# A minibinder against a dienelactone hydrolase domain

The starting design was a 76-residue minibinder that laid a strand alongside its target, a eukaryotic dienelactone hydrolase domain-containing protein, with a helix packed nearby.

Target sequence: MTNLDFPQAVEEIKQTAEFLKQEGATKIGVTGFCMGGALTIAAGVKCPDHFACAAPFYGVPPQEYFDYSTMKVPVQAHFGAEDKLEGFSDPATAKKLEEALKKAGCEHEVHLYDGVGHAFMNGMVPEWQEKKKALGFGDHVPAQVEMAWERLFGFLGKHLS

Starting binder sequence: MLNFDVDENGNVTVEEEDLSTGSATPVEIDVDDEDYESEEEYIAKQIVKQAKKRGEKARIPMLKLSGSPVAFLVFQ

This is the structural model for those sequences.
Amino acid sequence: MTNLDFPQAVEEIKQTAEFLKQEGATKIGVTGFCMGGALTIAAGVKCPDHFACAAPFYGVPPQEYFDYSTMKVPVQAHFGAEDKLEGFSDPATAKKLEEALKKAGCEHEVHLYDGVGHAFMNGMVPEWQEKKKALGFGDHVPAQVEMAWERLFGFLGKHLS
Amino acid sequence: MLNFDVDENGNVTVEEEDLSTGSATPVEIDVDDEDYESEEEYIAKQIVKQAKKRGEKARIPMLKLSGSPVAFLVFQ
């Protein structure tokens, strides 16, 4: 998270999409989690002709490098309502993303999930649950996780069909 | 790059693709196995399981970006 070269990572994402198009793909969705969520937004902003839709989970890229209000692809974003990572994935950041997407005029949904925090889509291995509590990420809530998967695949079905 | 392919019958095959050489090598990954070593592995398995559950014929490449997963979805 701390030393990721966002422009280089976006270039790798772009090259992957180009490879898929060379192999016959016409509609490509991109999704990602935490830093991958930030990269998903970055790819949507920088590579609008490469993706049919973008579904970021609990992460946004630095606004000084990526202007969210220029987004041209459909976005379905997912955030934990109890996420405490300020400026990255907290509810206030999610609302700023939504306001910018309204300015952009692209199709968008920004979902806040009650009762869950950062990385809520991760597994429930007991060792991980104790570490998550120590870091303040919150509890696993299977109903919210299932809802997020349903929304994701509904969104993908709409835009990739 | 790992490339997951889910066919119309729910069968999953996995290859490790090298974009620079164009080569692909089969990889044995049991997507139903609850054991995982990383968030990236867990999320990859979940995306594939969700596609399989819904009967989606899909190609799902996954980039490894410092343990932060980015997946691509192509419905076929």

All structures and binding effects described here were computed, not measured.

The binder's fifth strand paired with target Gly29, Thr31 and Phe33 through backbone hydrogen bonds. Its side chains alternated between two hydrophobic surfaces: Val70, Phe72 and Val74 faced the target's Ile13, Leu20 and Ile28 side, while Leu73 and Phe75 faced target Leu156. The binder's fourth strand covered target Ile13 and Leu20, and its helix lay against target Phe33, Trp149 and Phe153. Each variant was compared with the working design, the best one so far.

## The pairing strand and its surroundings

The binder substitutions p.Glu17Val, p.Ala51Asp and p.Ser68Gln were together predicted to be severely damaging. No reliable pose emerged. Ala51 had rested on target Phe153, so a carboxylate there may have been costly, but the cause remained unresolved.

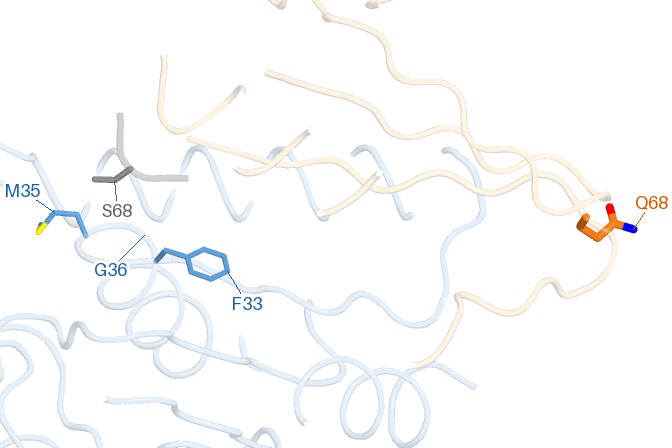
The p.Ser68Gln site, overlaid on the earlier pose near target Phe33, Met35 and Gly36, with the old side chain gray, the new orange and target residues blue. The close-ups each come from a single predicted structure, whose polar contacts are dashed; only those that persist from model to model count as bonds in the text.

A variant with p.Tyr42Arg, p.Phe72Leu and p.Phe75Thr ranked far lower. Leu72 stayed in its pocket, though without target Ile13 and Ile28. Small, polar Thr75 held target Leu160 but gave up Phe153, Leu156 and Gly157, plausibly uncovering hydrophobic surface.

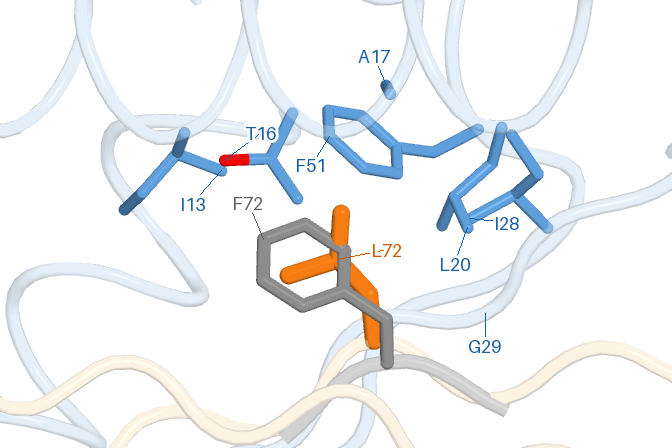
Binder p.Phe72Leu among target Ile13, Thr16, Leu20, Ile28 and Phe51.

Combining p.Tyr42Phe, p.Ile47Met, p.Leu73Glu and p.Val74Tyr was computed to be strongly unfavorable. Glu73 kept the backbone pairing and hydrogen-bonded to target Thr31, but brought a charge against target Leu156, where shedding water was probably expensive. Tyr74 traded target Ile28 for Leu20.

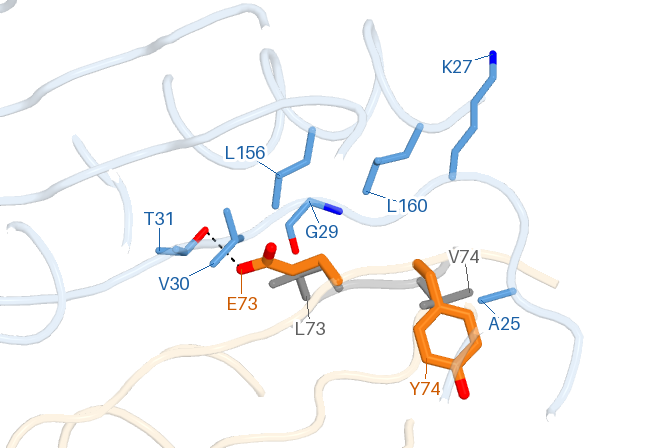
Binder p.Leu73Glu and p.Val74Tyr near target Ala25, Gly29, Thr31 and Leu156.

With p.Glu17Asp, p.Pro69Lys, p.Val74Ile and p.Phe75Leu, the design was predicted to bind worse. Ile74 took over Leu73's bond to target Gly29, and Leu75 inherited Val74's neighbors, target Ala25 and Ile28. The strand had apparently slipped by one residue, and Lys69 lacked the bond to target Phe33.

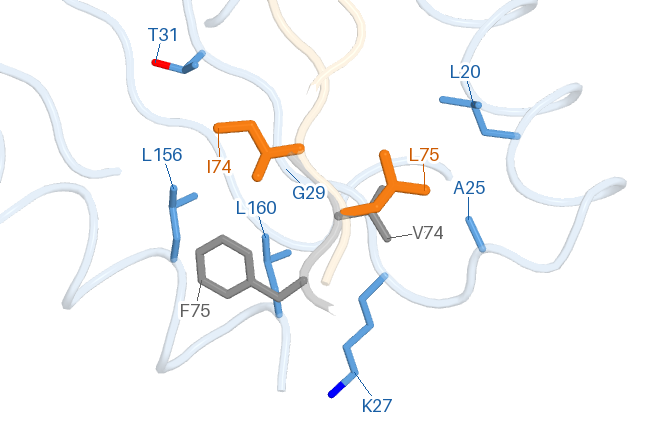
Binder p.Val74Ile and p.Phe75Leu near target Ala25, Gly29 and Leu156, with the old binder overlaid on the new pose.

The set p.Pro61Phe, p.Val70Phe and p.Phe72Gln ranked much lower. Phe70 left Val70's niche at target Ile13, Gly36 and Leu39 for Met35, perhaps for lack of room. Polar Gln72 retained only target Ile13 from the broad pocket that phenylalanine had filled.

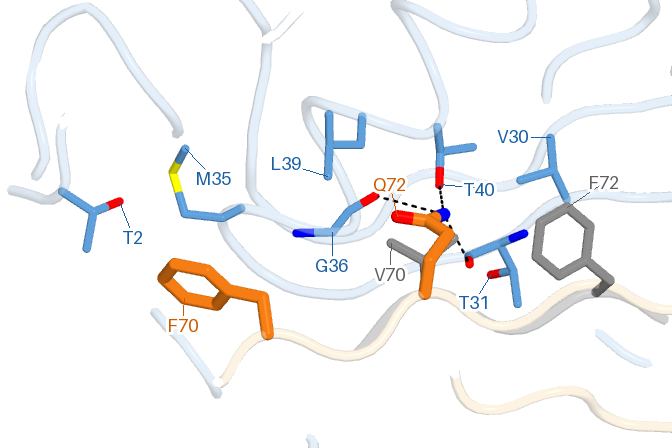
Binder p.Phe72Gln and p.Val70Phe near target Val30, Met35 and Leu39, with the old binder overlaid on the new pose.

Introducing p.Tyr36Leu, p.Arg54Lys, p.Leu73Phe and p.Phe75Lys was predicted to be very damaging. Phe73 added packing on target Thr31 and Phe153. However, Lys54 lost the salt bridge to target Glu150, and Lys75 abandoned target Phe153 and Leu156, bonding instead to the backbone around target Lys27.

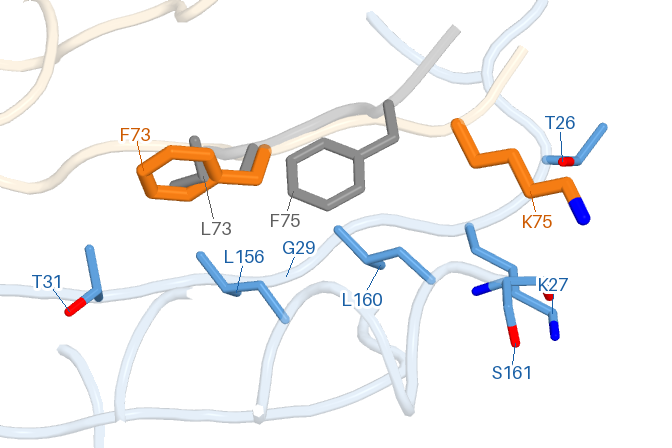
Binder p.Phe75Lys and p.Leu73Phe near target Lys27, Thr31, Leu156 and Leu160.

The variant carrying p.Glu17Val, p.Ile47Met, p.Leu65Ile and p.Phe72Leu was predicted to bind far worse. The pose shifted: Leu72 moved from its pocket toward target Thr31 and Leu156, and Ile65 lost its hold on target Ile13 and Leu39. Met47 gained target neighbors, apparently without compensating.

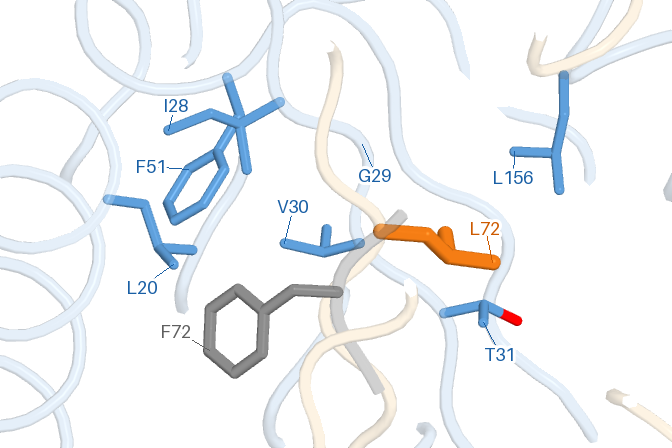
Binder p.Phe72Leu with target Gly29, Val30, Thr31 and Leu156.

Together, p.Met1Phe, p.Glu39Lys, p.Gln46Arg and p.Phe72Leu ranked far below the working design. Glu39 had touched target Asn122, and Gln46 target Trp149. Both became positively charged, but without a dependable pose, contacts could not explain the result.

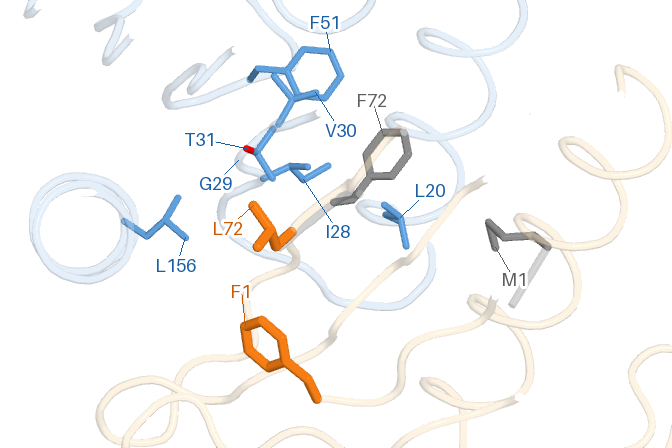
Close-up for p.Phe72Leu and p.Met1Phe, with target Leu20, Ile28, Val30 and Phe51.

The substitutions p.Leu19Phe, p.Arg59His and p.Phe72Ile were predicted to be tolerated, ranking about level with the working design, which was retained. Ile72 kept target Ile13 and Thr16, while His59 lost the salt bridge to target Glu23. Neither that bridge nor a ring at binder position 72 therefore seemed essential.

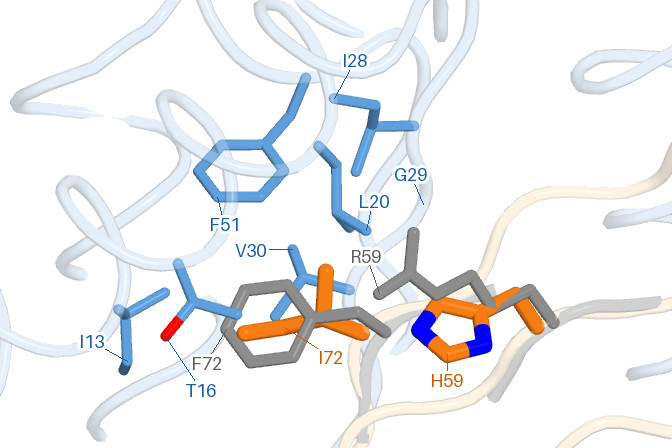
Close-up for p.Phe72Ile and p.Arg59His, with target Ile13, Thr16 and Leu20.

## The flanking helices and the strand between them

Making p.Ala51Trp, p.Arg59Tyr, p.Ser68Gln and p.Ala71Thr was computed to be highly unfavorable. Bulky Trp51 reached beyond target Phe153 to Leu156 and Leu160, possibly competing with the binder's own strand. The pose moved, Thr71 lost the backbone bond to target Thr31, and Gln68 left target Met35.

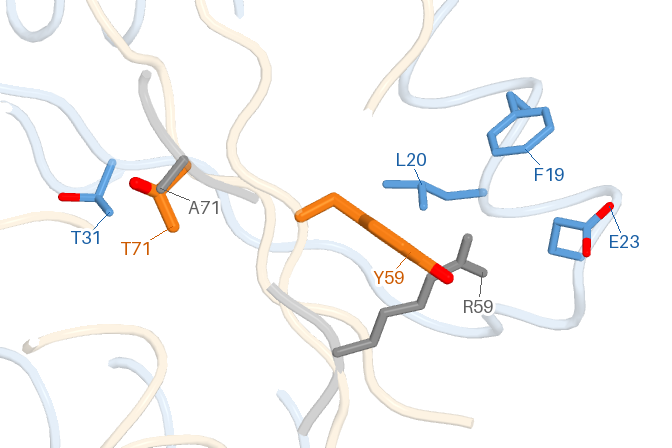
Binder p.Ala71Thr and p.Arg59Tyr with target Leu20, Glu23 and Thr31.

A design bearing p.Arg59Tyr, p.Leu65Asn and p.Phe75Tyr also ranked far lower. In a shifted pose, Asn65 exchanged packing on target Ile13 and Leu39 for a hydrogen bond to target Gln8, and Tyr75 kept only target Leu160. Lost hydrophobic burial was a plausible cause.

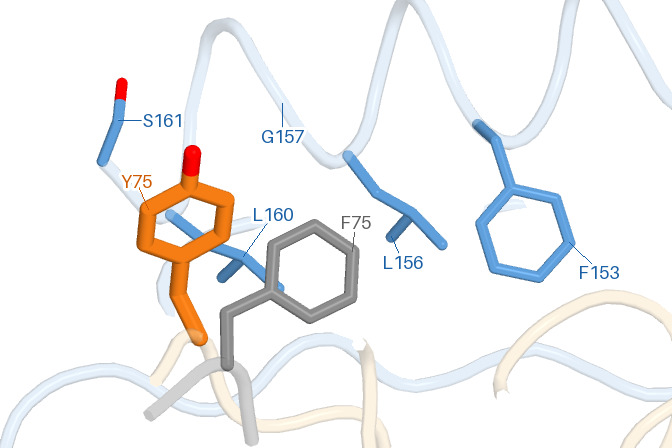
Binder p.Phe75Tyr beside target Phe153, Leu156 and Leu160.

The combination of p.Tyr36Arg, p.Tyr42Thr, p.Ala51Met and p.Leu73Tyr was predicted to bind much worse. Tyr73 added target Phe153 and Leu160, but Arg36, Thr42 and Met51 made no lasting contact. Removing the tyrosines had withdrawn their packing on the target's Asn122 to Val125 stretch.

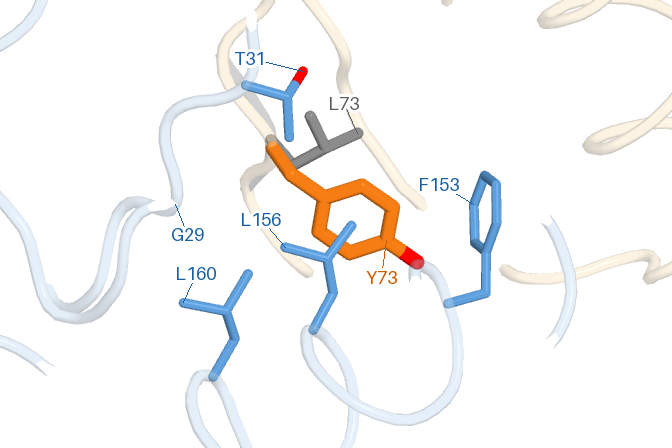
Binder p.Leu73Tyr near target Gly29, Phe153, Leu156 and Leu160.

For p.Gln46Met, p.Gln50Leu, p.Ser68Ile and p.Leu73Tyr, the computed effect was sharply unfavorable. Met46 and Leu50 merely kept the glutamines' aromatic partners, Ile68 added target Leu4, and Tyr73 added target Leu160. Pro69 lost its bond to target Phe33, but the contacts did not clearly explain so large a drop.

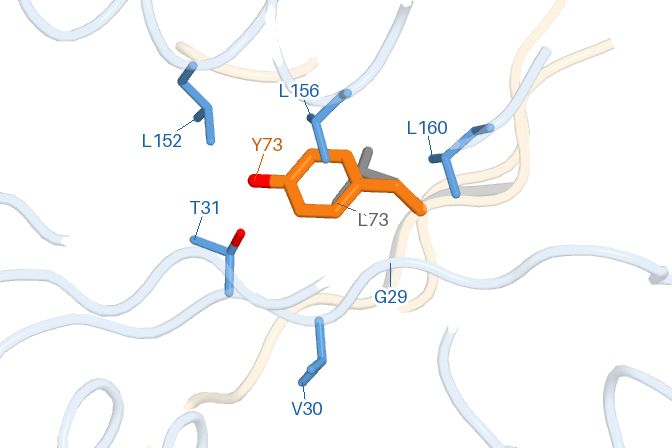
Binder p.Leu73Tyr near target Thr31, Leu152, Leu156 and Leu160.

The trio p.Ala71His, p.Phe72Leu and p.Leu73Phe was predicted to be advantageous and became the working design. His71 added packing on target Thr31 and Phe33, Leu72 traded target Ile13 for Val30 within the pocket, and Phe73 spread across target Thr31, Phe153 and Leu156. The gain came even though Pro69 lost its bond to target Phe33. Leu72 and Phe73 had each appeared in poorer variants, so their value probably depended on accompanying residues.

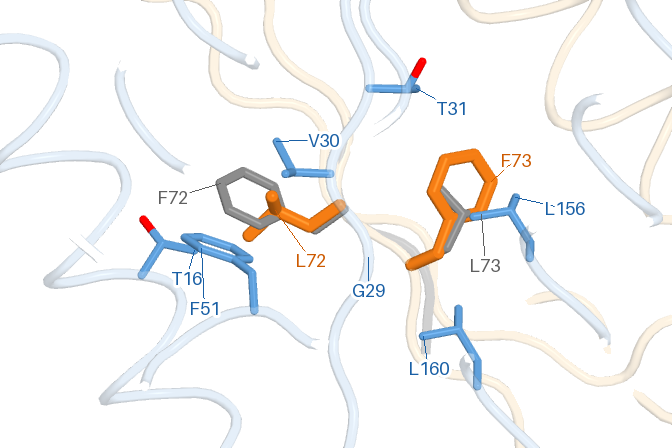
Binder p.Phe72Leu and p.Leu73Phe with target Thr16, Val30, Phe51 and Leu156.

On this new background, p.Met1Trp, p.Glu39Tyr, p.Ile43Met and p.Phe73Ser ranked far lower. Tyr39 preserved glutamate's contacts, while Trp1 lost target Phe19 and Met43 swapped target Met121 for Trp149. Ser73 kept the backbone bond to target Gly29 but none of the ring's packing, suggesting that pairing alone was insufficient.

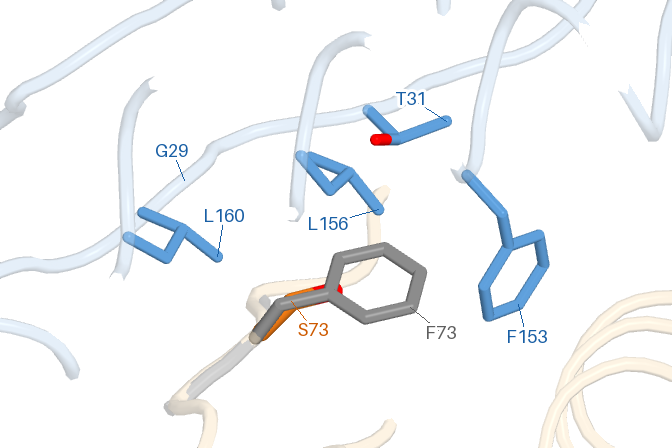
Binder p.Phe73Ser near target Gly29, Thr31, Phe153 and Leu156.

The set p.Glu17Val, p.Glu56Leu, p.Leu65Phe and p.His71Ala was computed to be favorable and was carried forward. Phe65 added target Leu4 and Leu39 to leucine's contacts with Ala9, Glu12 and Ile13. Leu56 settled on target Phe153, which glutamate had only grazed. Val17 kept target Phe19 while removing a like charge near target Glu23, although it had also featured in poorer variants. Ala71 returned, as did Pro69's bond to target Phe33. No substitution could be credited separately.

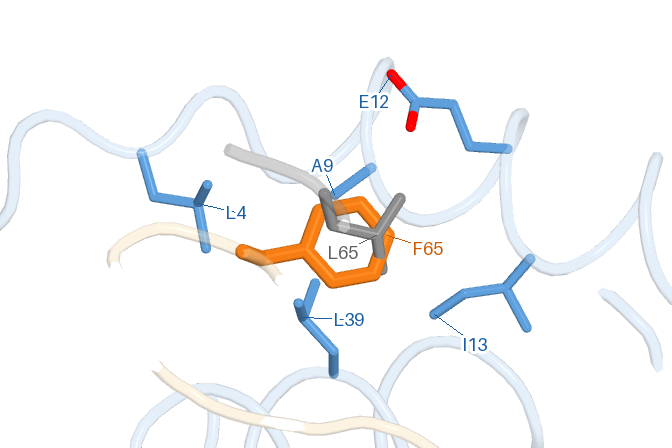
Binder p.Leu65Phe among target Leu4, Ala9, Glu12, Ile13 and Leu39.

## The whole interface

That variant was the overall best, predicted to bind far better than the start, with a confidently modelled interface. It retained p.Glu17Val, p.Glu56Leu, p.Leu65Phe, p.Phe72Leu and p.Leu73Phe.

Final binder sequence: MLNFDVDENGNVTVEEVDLSTGSATPVEIDVDDEDYESEEEYIAKQIVKQAKKRGLKARIPMLKFSGSPVALFVFQ

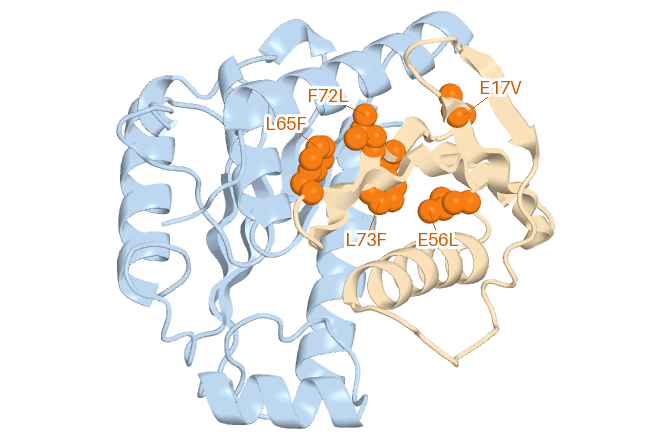
The final complex, with the target pale blue, the binder pale orange and side chains differing from the start as orange spheres.

The predictions favored a strand paired in register with target Gly29, Thr31 and Phe33, with hydrophobic side chains on both faces. On the binder, that meant compact Val70, a nonpolar residue at 72 for the pocket around target Leu20 and Phe51, and phenylalanines at 73 and 75 against target Leu156. Around this core, the best design placed Phe65 over target Ile13 and Leu39 and Leu56 on target Phe153. Its helix kept Ile43 and Ile47 on target Phe33, Tyr42 by target Asn122, and Arg54 paired with target Glu150.

Although substitutions were always tested in groups, the predictions argued against polar or charged residues at binder positions 65, 72, 73 and 75, bulk at 51 and 70, and changes that pulled the strand out of register.